Designing a minibinder against a bacterial thioredoxin family protein

A tryptophan just ahead of two closely spaced cysteines is the landmark of this site on a bacterial thioredoxin family protein. The binder, a 75-residue miniprotein, lies across it, the nearby loops and an adjoining helix. Every structure and binding outcome here comes from computation, not experiment.

Target: MKSVTSIFVLFILFFTACNNGQTPDNSLNWQSNLENAIAQAKEEDKAVLVNFTGSDWCKWCIKLNDEVFSQDEFEKYADENLVLVRLDFPRSVPQTQETKLYNNSLAQQYGVRGFPTILVFNSTGELVAKTGYQQGGADNYVNHIQSFL

Starting binder: DEPEEFESYHEYLKWDSKQQIKAVFEENGISKKDQKKYFKEFEKIFKEFLSKPPNIKSIMEFNKEFEKLLEEIAQ

Here is the predicted structure of the unmutated complex.
Amino acid sequence: MKSVTSIFVLFILFFTACNNGQTPDNSLNWQSNLENAIAQAKEEDKAVLVNFTGSDWCKWCIKLNDEVFSQDEFEKYADENLVLVRLDFPRSVPQTQETKLYNNSLAQQYGVRGFPTILVFNSTGELVAKTGYQQGGADNYVNHIQSFL
Amino acid sequence: DEPEEFESYHEYLKWDSKQQIKAVFEENGISKKDQKKYFKEFEKIFKEFLSKPPNIKSIMEFNKEFEKLLEEIAQ
Repeated sequence: MKSVTSIFVLFILFFTACNNGQTPDNSLNWQSNLENAIAQAKEEDKAVLVNFTGSDWCKWCIKLNDEVFSQDEFEKYADENLVLVRLDFPRSVPQTQETKLYNNSLAQQYGVRGFPTILVFNSTGELVAKTGYQQGGADNYVNHIQSFL
Repeated sequence: DEPEEFESYHEYLKWDSKQQIKAVFEENGISKKDQKKYFKEFEKIFKEFLSKPPNIKSIMEFNKEFEKLLEEIAQ
């Protein structure tokens, strides 16, 4: 049992070094809480992009994801410059009433009328844009987002 | 009879609320006559919600009335 304690201490130190790391995440981290994302963005001097989406039914939402959010050009820009929030309004995926209330309260607060709706907050937590799908692919979309910042 | 896509956020919200009501009907064996009654009550709640400014207070009031309706059905 004493060996377990030593392993536990080394394990903690090892994970701390790895977390300074260099473990690349080739997929984006879409968070579910706007307030936390704004706080993180302020600390990291990043913007916030919020995606109001219908993940399993919304044709334009799926198109935006396929043409932009899943593309290397957007992923690189977002890793360096954005904290990402995804607020889903699915047809077939279960959600708790707490999640439904939270997502619905934000949709009402920010006047969401349809999907996809993209909000952009700057690094001081100010809403600077409300936008949606744009044709022209990921590079064009990055330029589009940058134009608000 | 369900749409393939929702044309607006409010159309989605109404549909989703009705799905939750239908689930409570099934769990509690609610008669078709009583289902019609409760859907009419929901339509009144939803109409009242749409009549208010789009803000956090309005959605919280809607949720409160909606939860009361679900509890009433499940009693």

Each step makes one or two substitutions in the parent, meaning the best design so far, and is compared with it.

The first step is p.Asn63Leu, in the binder's third helix, where the asparagine rests against target Leu101. With this substitution, the binder is predicted to bind less tightly, so the parent stays. Leucine still meets Leu101, but binder Ile59 loses target Asn104. The greasier side chain may disturb the neighbouring packing.

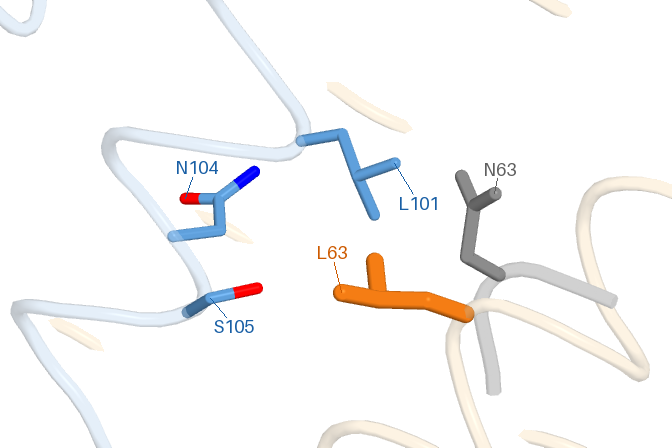
Binder p.Asn63Leu beside target Leu101, Asn104 and Ser105, with the old side chain gray, the new one orange and target residues blue. In every panel, a dashed line is a polar contact in that particular model; the discussion ignores those that don't recur across predictions.

Next is p.Tyr12Arg + p.Asn55Ile. Tyr12, in the first helix, lies against target Trp57, Phe89 and Pro90 and hydrogen bonds to the Pro90 backbone, while loop residue Asn55 only grazes target Gln108. Relative to the parent, the pair is predicted to bind far worse and is dropped. No reliable bound arrangement emerges. A charge probably suits those nonpolar rings poorly, though either substitution could be responsible.

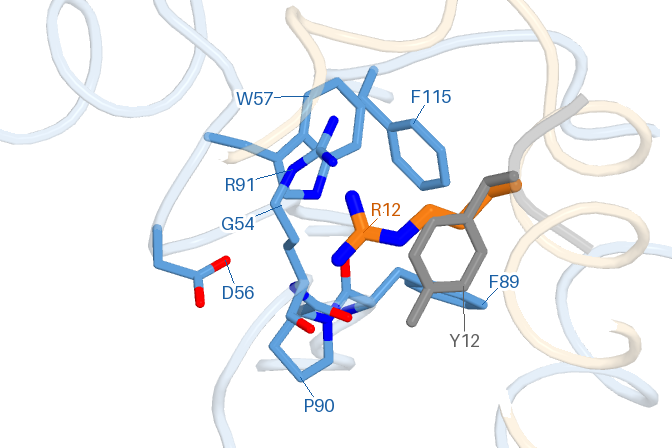
Binder p.Tyr12Arg, laid onto the parent's pose, near target Trp57, Phe89, Pro90, Arg91 and Phe115.

In p.Glu4Ser + p.Glu67Pro, the first glutamate sits in the N-terminal loop and makes a backbone hydrogen bond to target Arg91. The second, in the third helix, brushes target Gln97. Were the binder to take on both, the expected result would be a loss of binding, so neither is kept. The binder shifts, Ser4 gives up that bond and just reaches target Trp57, and binder Ile59 leaves target Asn104. Pro67 still brushes Gln97 and may distort its helix, but the effects cannot be separated.

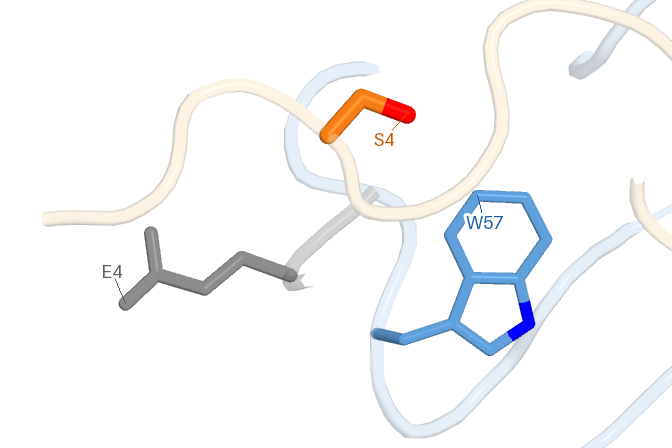
Binder p.Glu4Ser near target Trp57, with the old binder laid onto the new pose.

Then comes p.Tyr9Leu, in the first helix. The tyrosine nestles among target Phe89, Asn104, Ala107, Arg113 and Phe115, hydrogen bonding to Asn104 and, backbone to backbone, to Arg113. In this binder, the substitution is predicted to reduce binding sharply and is discarded. Leucine keeps the Arg113 bond and most neighbours but loses Asn104 entirely, and binder Phe49 leaves target Gln108. A short, branched side chain probably fills this pocket less well than a flat ring.

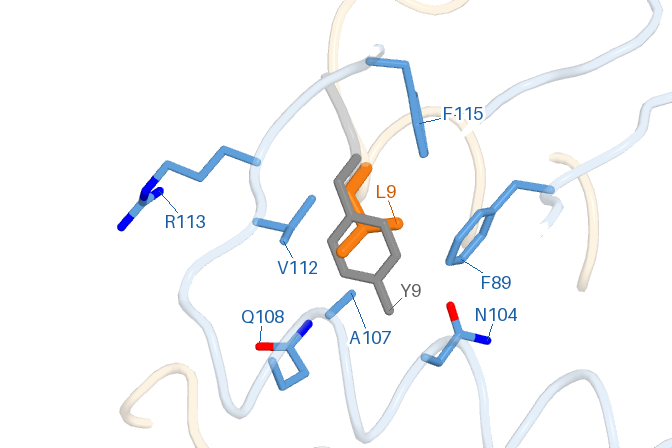
Binder p.Tyr9Leu among target Phe89, Asn104, Ala107, Gln108, Val112, Arg113 and Phe115.

The step p.Met60Arg replaces a third-helix methionine that leans on target Leu101. According to the prediction, it makes the binder worse at holding the target, and the methionine stays. Arginine finds no lasting partner, presumably because its charged tip favors water over a leucine surface.

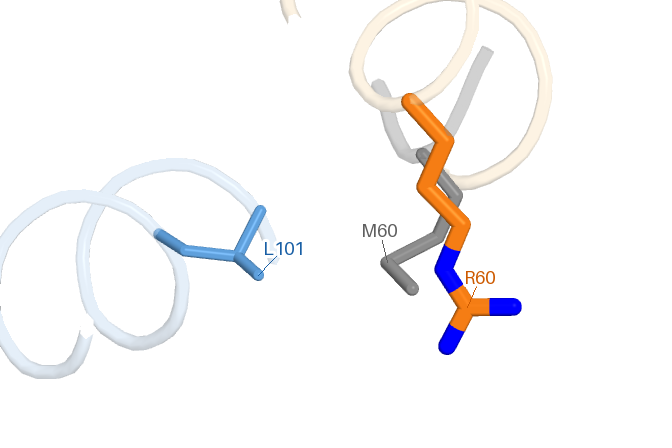
Binder p.Met60Arg near target Leu101.

The pair p.Glu7Thr + p.Tyr12Leu changes a loop glutamate that skims target Arg113 and the tyrosine lying against target Trp57, Phe89 and Pro90. With both, the modelled binder appears to bind much less tightly, and the parent stands. Thr7 still skims Arg113. Leu12 touches target Trp57, Phe89 and Phe115 but loses Pro90 and its hydrogen bond, while binder Gln20 stops packing against target Lys100. Losing the tyrosine is the likelier cause, though it is not isolated.

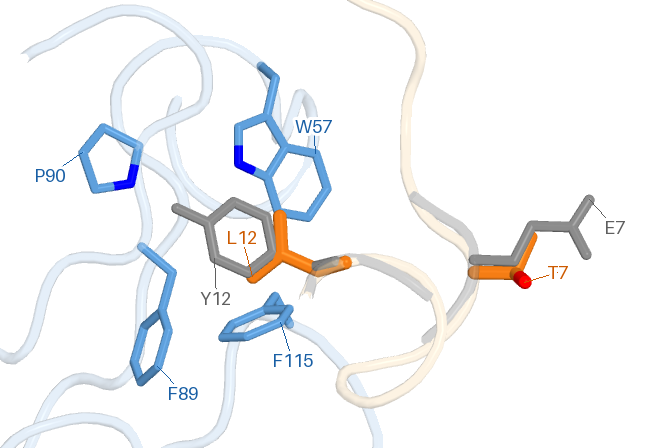
Binder p.Tyr12Leu + p.Glu7Thr, with target Trp57, Phe89, Pro90 and Phe115.

Both halves of p.Ile56Leu + p.Asn63Gln fall in the third helix, where Ile56 contacts target Gln109 and Asn63 contacts target Leu101. Relative to the parent, this pair is predicted to bind better, and it becomes the new parent. Leu56 only grazes target Ser105 and Gln63 stays on Leu101, so the contacts do not explain the gain. Both new residues generally suit helices better than the old ones, which may help, but neither can be credited alone.

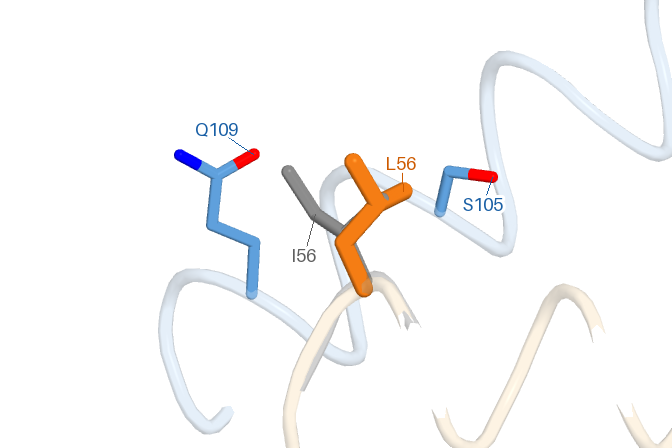
Binder p.Ile56Leu near target Ser105 and Gln109.

The following step, p.Leu56Val, shortens the leucine that grazes target Ser105. Were the binder to adopt it, the computed result would be weaker binding, so leucine is retained. Valine packs against target Leu101, but far away binder Pro3 loses its backbone bond to target Arg91 and binder Glu5 lets go of target Lys59. Valine, like the original isoleucine, branches close to the backbone, which may change how this helix seats the binder.

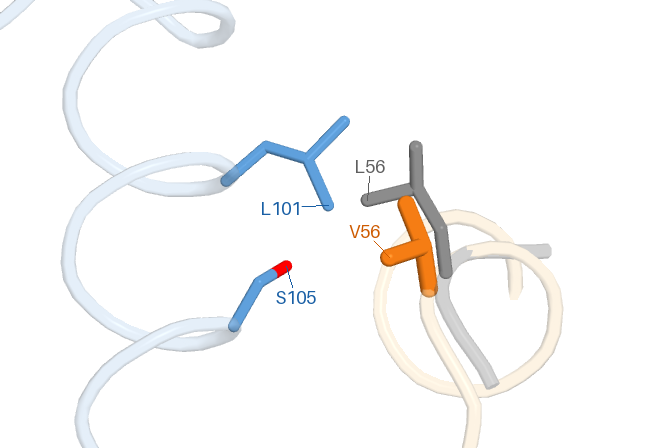
Binder p.Leu56Val near target Leu101 and Ser105, with the old binder laid onto the new pose.

With p.Lys18Arg, the change falls on a first-helix lysine that has no consistent target partner. In this binder, it is predicted to leave binding essentially unaltered and is not carried forward. Arginine also stays clear of the target, as might be expected of a like-for-like swap outside the interface. Binder Met60 loses target Leu101 at no evident cost.

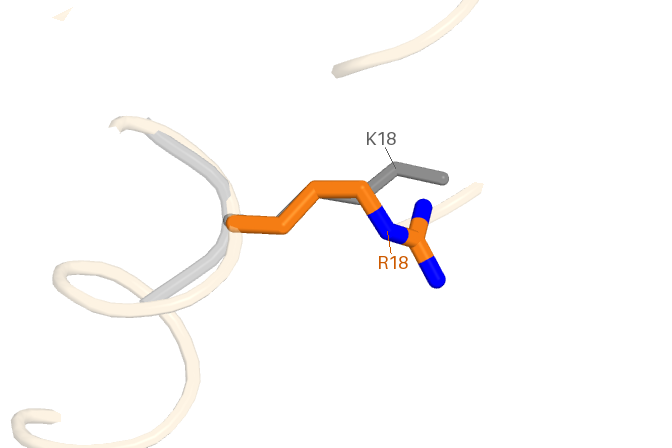
Binder p.Lys18Arg, with no target residue close enough to draw.

The substitution p.Glu4Leu returns to the loop glutamate whose backbone bonds to target Arg91. According to the prediction, it makes the binder about as good at holding the target, and the parent is unchanged. Leucine packs against Arg91 in place of the hydrogen bond. Arginine's long hydrocarbon stem can accept a nonpolar neighbour, so this may be an even trade.

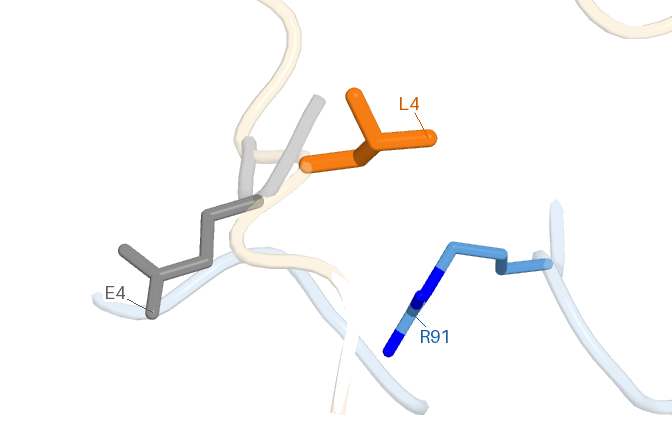
Binder p.Glu4Leu beside target Arg91.

Next, p.Ile59Phe alters a third-helix residue that sits against target Asn104, Ser105 and Gln108. With this substitution, the binder is predicted to bind more tightly, and the variant takes over as parent. Phenylalanine keeps those neighbours and adds target Leu101, so the broad ring probably covers the target helix more fully. That apparently outweighs some losses: binder Tyr9 stops packing against target Asn104, and binder His10 and Phe49 lose a hydrogen bond and a packing contact, respectively, with target Gln108.

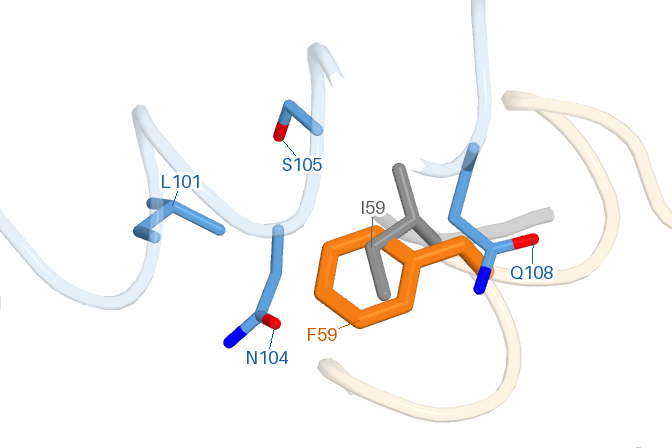
Binder p.Ile59Phe against target Leu101, Asn104, Ser105 and Gln108.

The step p.Glu4Trp + p.Tyr12Ile involves Glu4, now only lightly touching target Trp57 and Arg91, and Tyr12, still on target Trp57, Phe89 and Pro90. Relative to the parent, the pair is predicted to bind far worse and is set aside. The model cannot place the binder with confidence. Isoleucine lacks both the ring and the hydroxyl of tyrosine, a plausible cause, but the bulky Trp4 could also contribute.

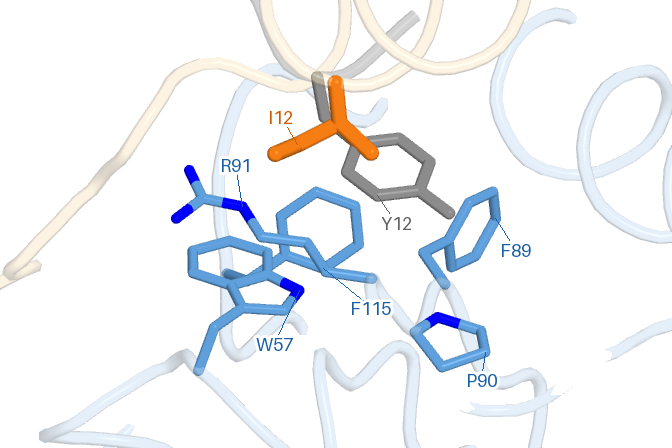
Binder p.Tyr12Ile with target Trp57, Phe89, Pro90, Arg91 and Phe115.

In p.Tyr12Phe + p.Gln63Phe, the tyrosine bonded to the target Pro90 backbone loses its hydroxyl, and the glutamine on target Leu101 becomes aromatic. Were the binder to take on both, the predicted result would be a large loss of binding, so the parent remains. Phe12 trades Pro90 for target Phe115, and Phe63 adds target Asn104. The binder shifts, gaining contacts through its Phe6, Tyr9 and Trp15, while its Glu5 loses target Trp57 and Lys59. The hydroxyl may help fix the binder's position, although Phe63 could also drive the shift.

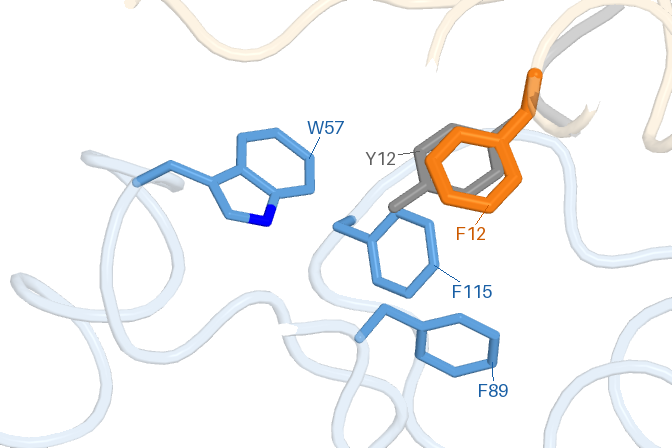
Binder p.Tyr12Phe with target Trp57, Phe89 and Phe115, the old binder laid onto the new pose.

Then p.Pro54Leu replaces a proline, in the loop before the third helix, that makes only glancing contact with target Gln108. In this binder, it is predicted to reduce binding severely, and proline is kept. No dependable docked structure is found. So light a contact cannot explain this; perhaps the rigid proline shapes the loop, or leucine crowds the target.

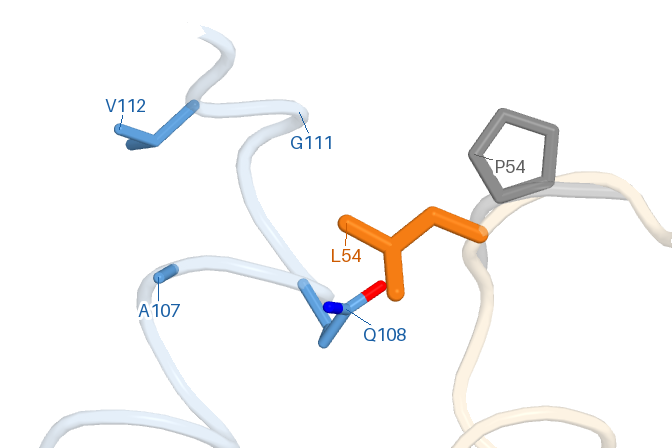
Binder p.Pro54Leu, laid onto the parent's pose, near target Ala107, Gln108, Gly111 and Val112.

The substitution p.Tyr9Trp enlarges a ring that now contacts target Phe89, Ala107, Val112, Arg113 and Phe115 and hydrogen bonds to Asn104 and Gln108. According to the prediction, it makes the binder better at holding the target, giving a new parent. Tryptophan packs against Phe89, Asn104, Ala107, Gln108 and Phe115, keeping the Asn104 hydrogen bond and the backbone bond to Arg113. Binder Glu4 and Phe6 also engage target Arg91, and binder Phe49 regains Gln108. The larger ring probably fits the pocket's helical wall more snugly.

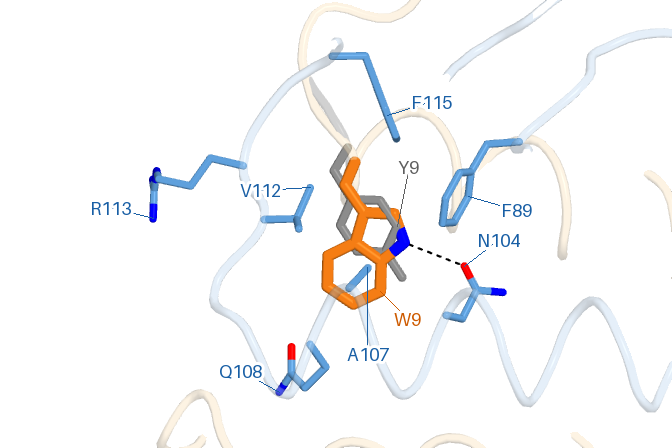
Binder p.Tyr9Trp among target Phe89, Asn104, Ala107, Gln108, Val112, Arg113 and Phe115.

With p.Trp9Phe, the residue filling that pocket and bonding to target Asn104 becomes a plain benzene ring. The modelled binder appears to bind about as tightly, so tryptophan stays. Phenylalanine loses the Asn104 hydrogen bond but keeps the packing and adds target Val112. Binder His10 bonds to target Gln108, and binder Leu56 reaches target Gln109. Aromatic packing against Asn104 and Gln108, which both rings achieve, seems to matter more than the side-chain hydrogen bond.

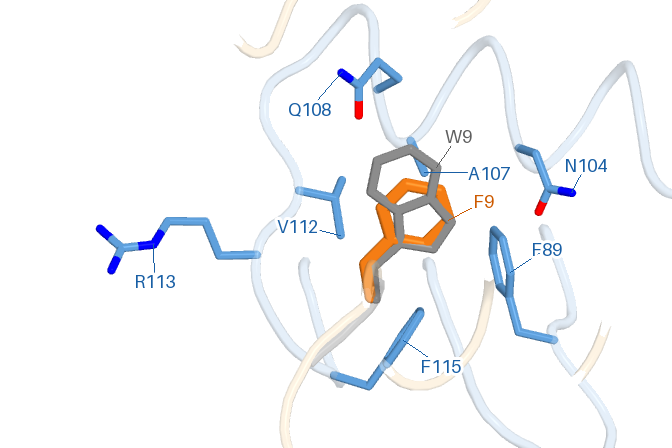
Binder p.Trp9Phe among target Phe89, Asn104, Ala107, Gln108, Val112, Arg113 and Phe115.

The best design overall carries p.Tyr9Trp + p.Ile56Leu + p.Ile59Phe + p.Asn63Gln. It has a confidently modelled interface and is predicted to bind far better than the start.

Final binder: DEPEEFESWHEYLKWDSKQQIKAVFEENGISKKDQKKYFKEFEKIFKEFLSKPPNLKSFMEFQKEFEKLLEEIAQ

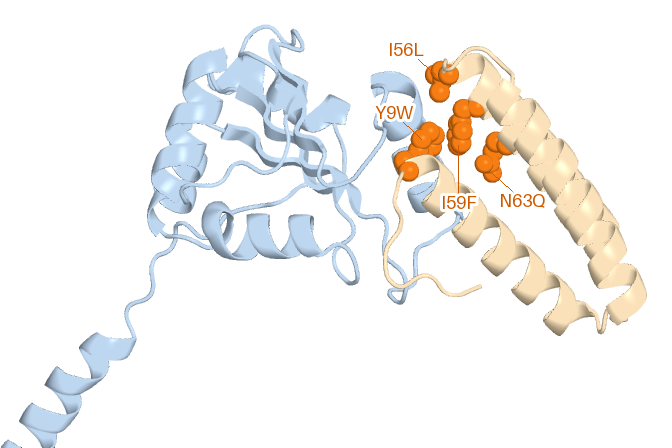
The final complex, with the target pale blue, the binder pale orange and side chains that differ from the start as orange spheres.

For this target, the predictions favor an aromatic ring at binder position 9, between target Phe89, Phe115 and the helix bearing Asn104 and Gln108. Tryptophan or phenylalanine does best there, and leucine fares badly. They favor keeping binder Tyr12, with its hydrogen bond to the target Pro90 backbone: every variant lacking it falls far behind, although each carries a second substitution.

Along the target helix from Leu101 to Gln108, the predictions favor binder Phe59 and nonpolar Met60, with Leu56 and Gln63 supported as a pair. Around the edges, the final model has the binder's N-terminal loop against target Trp57, Lys59 and Arg91, binder Asp16 in a salt bridge with target Lys100, and binder Gln20 bonded to target Gln97. Binder positions 4 and 18 tolerate leucine and arginine, respectively. The predictions argue against replacing binder Pro54 with leucine, and against valine at binder position 56, arginine at 60 and leucine at 63.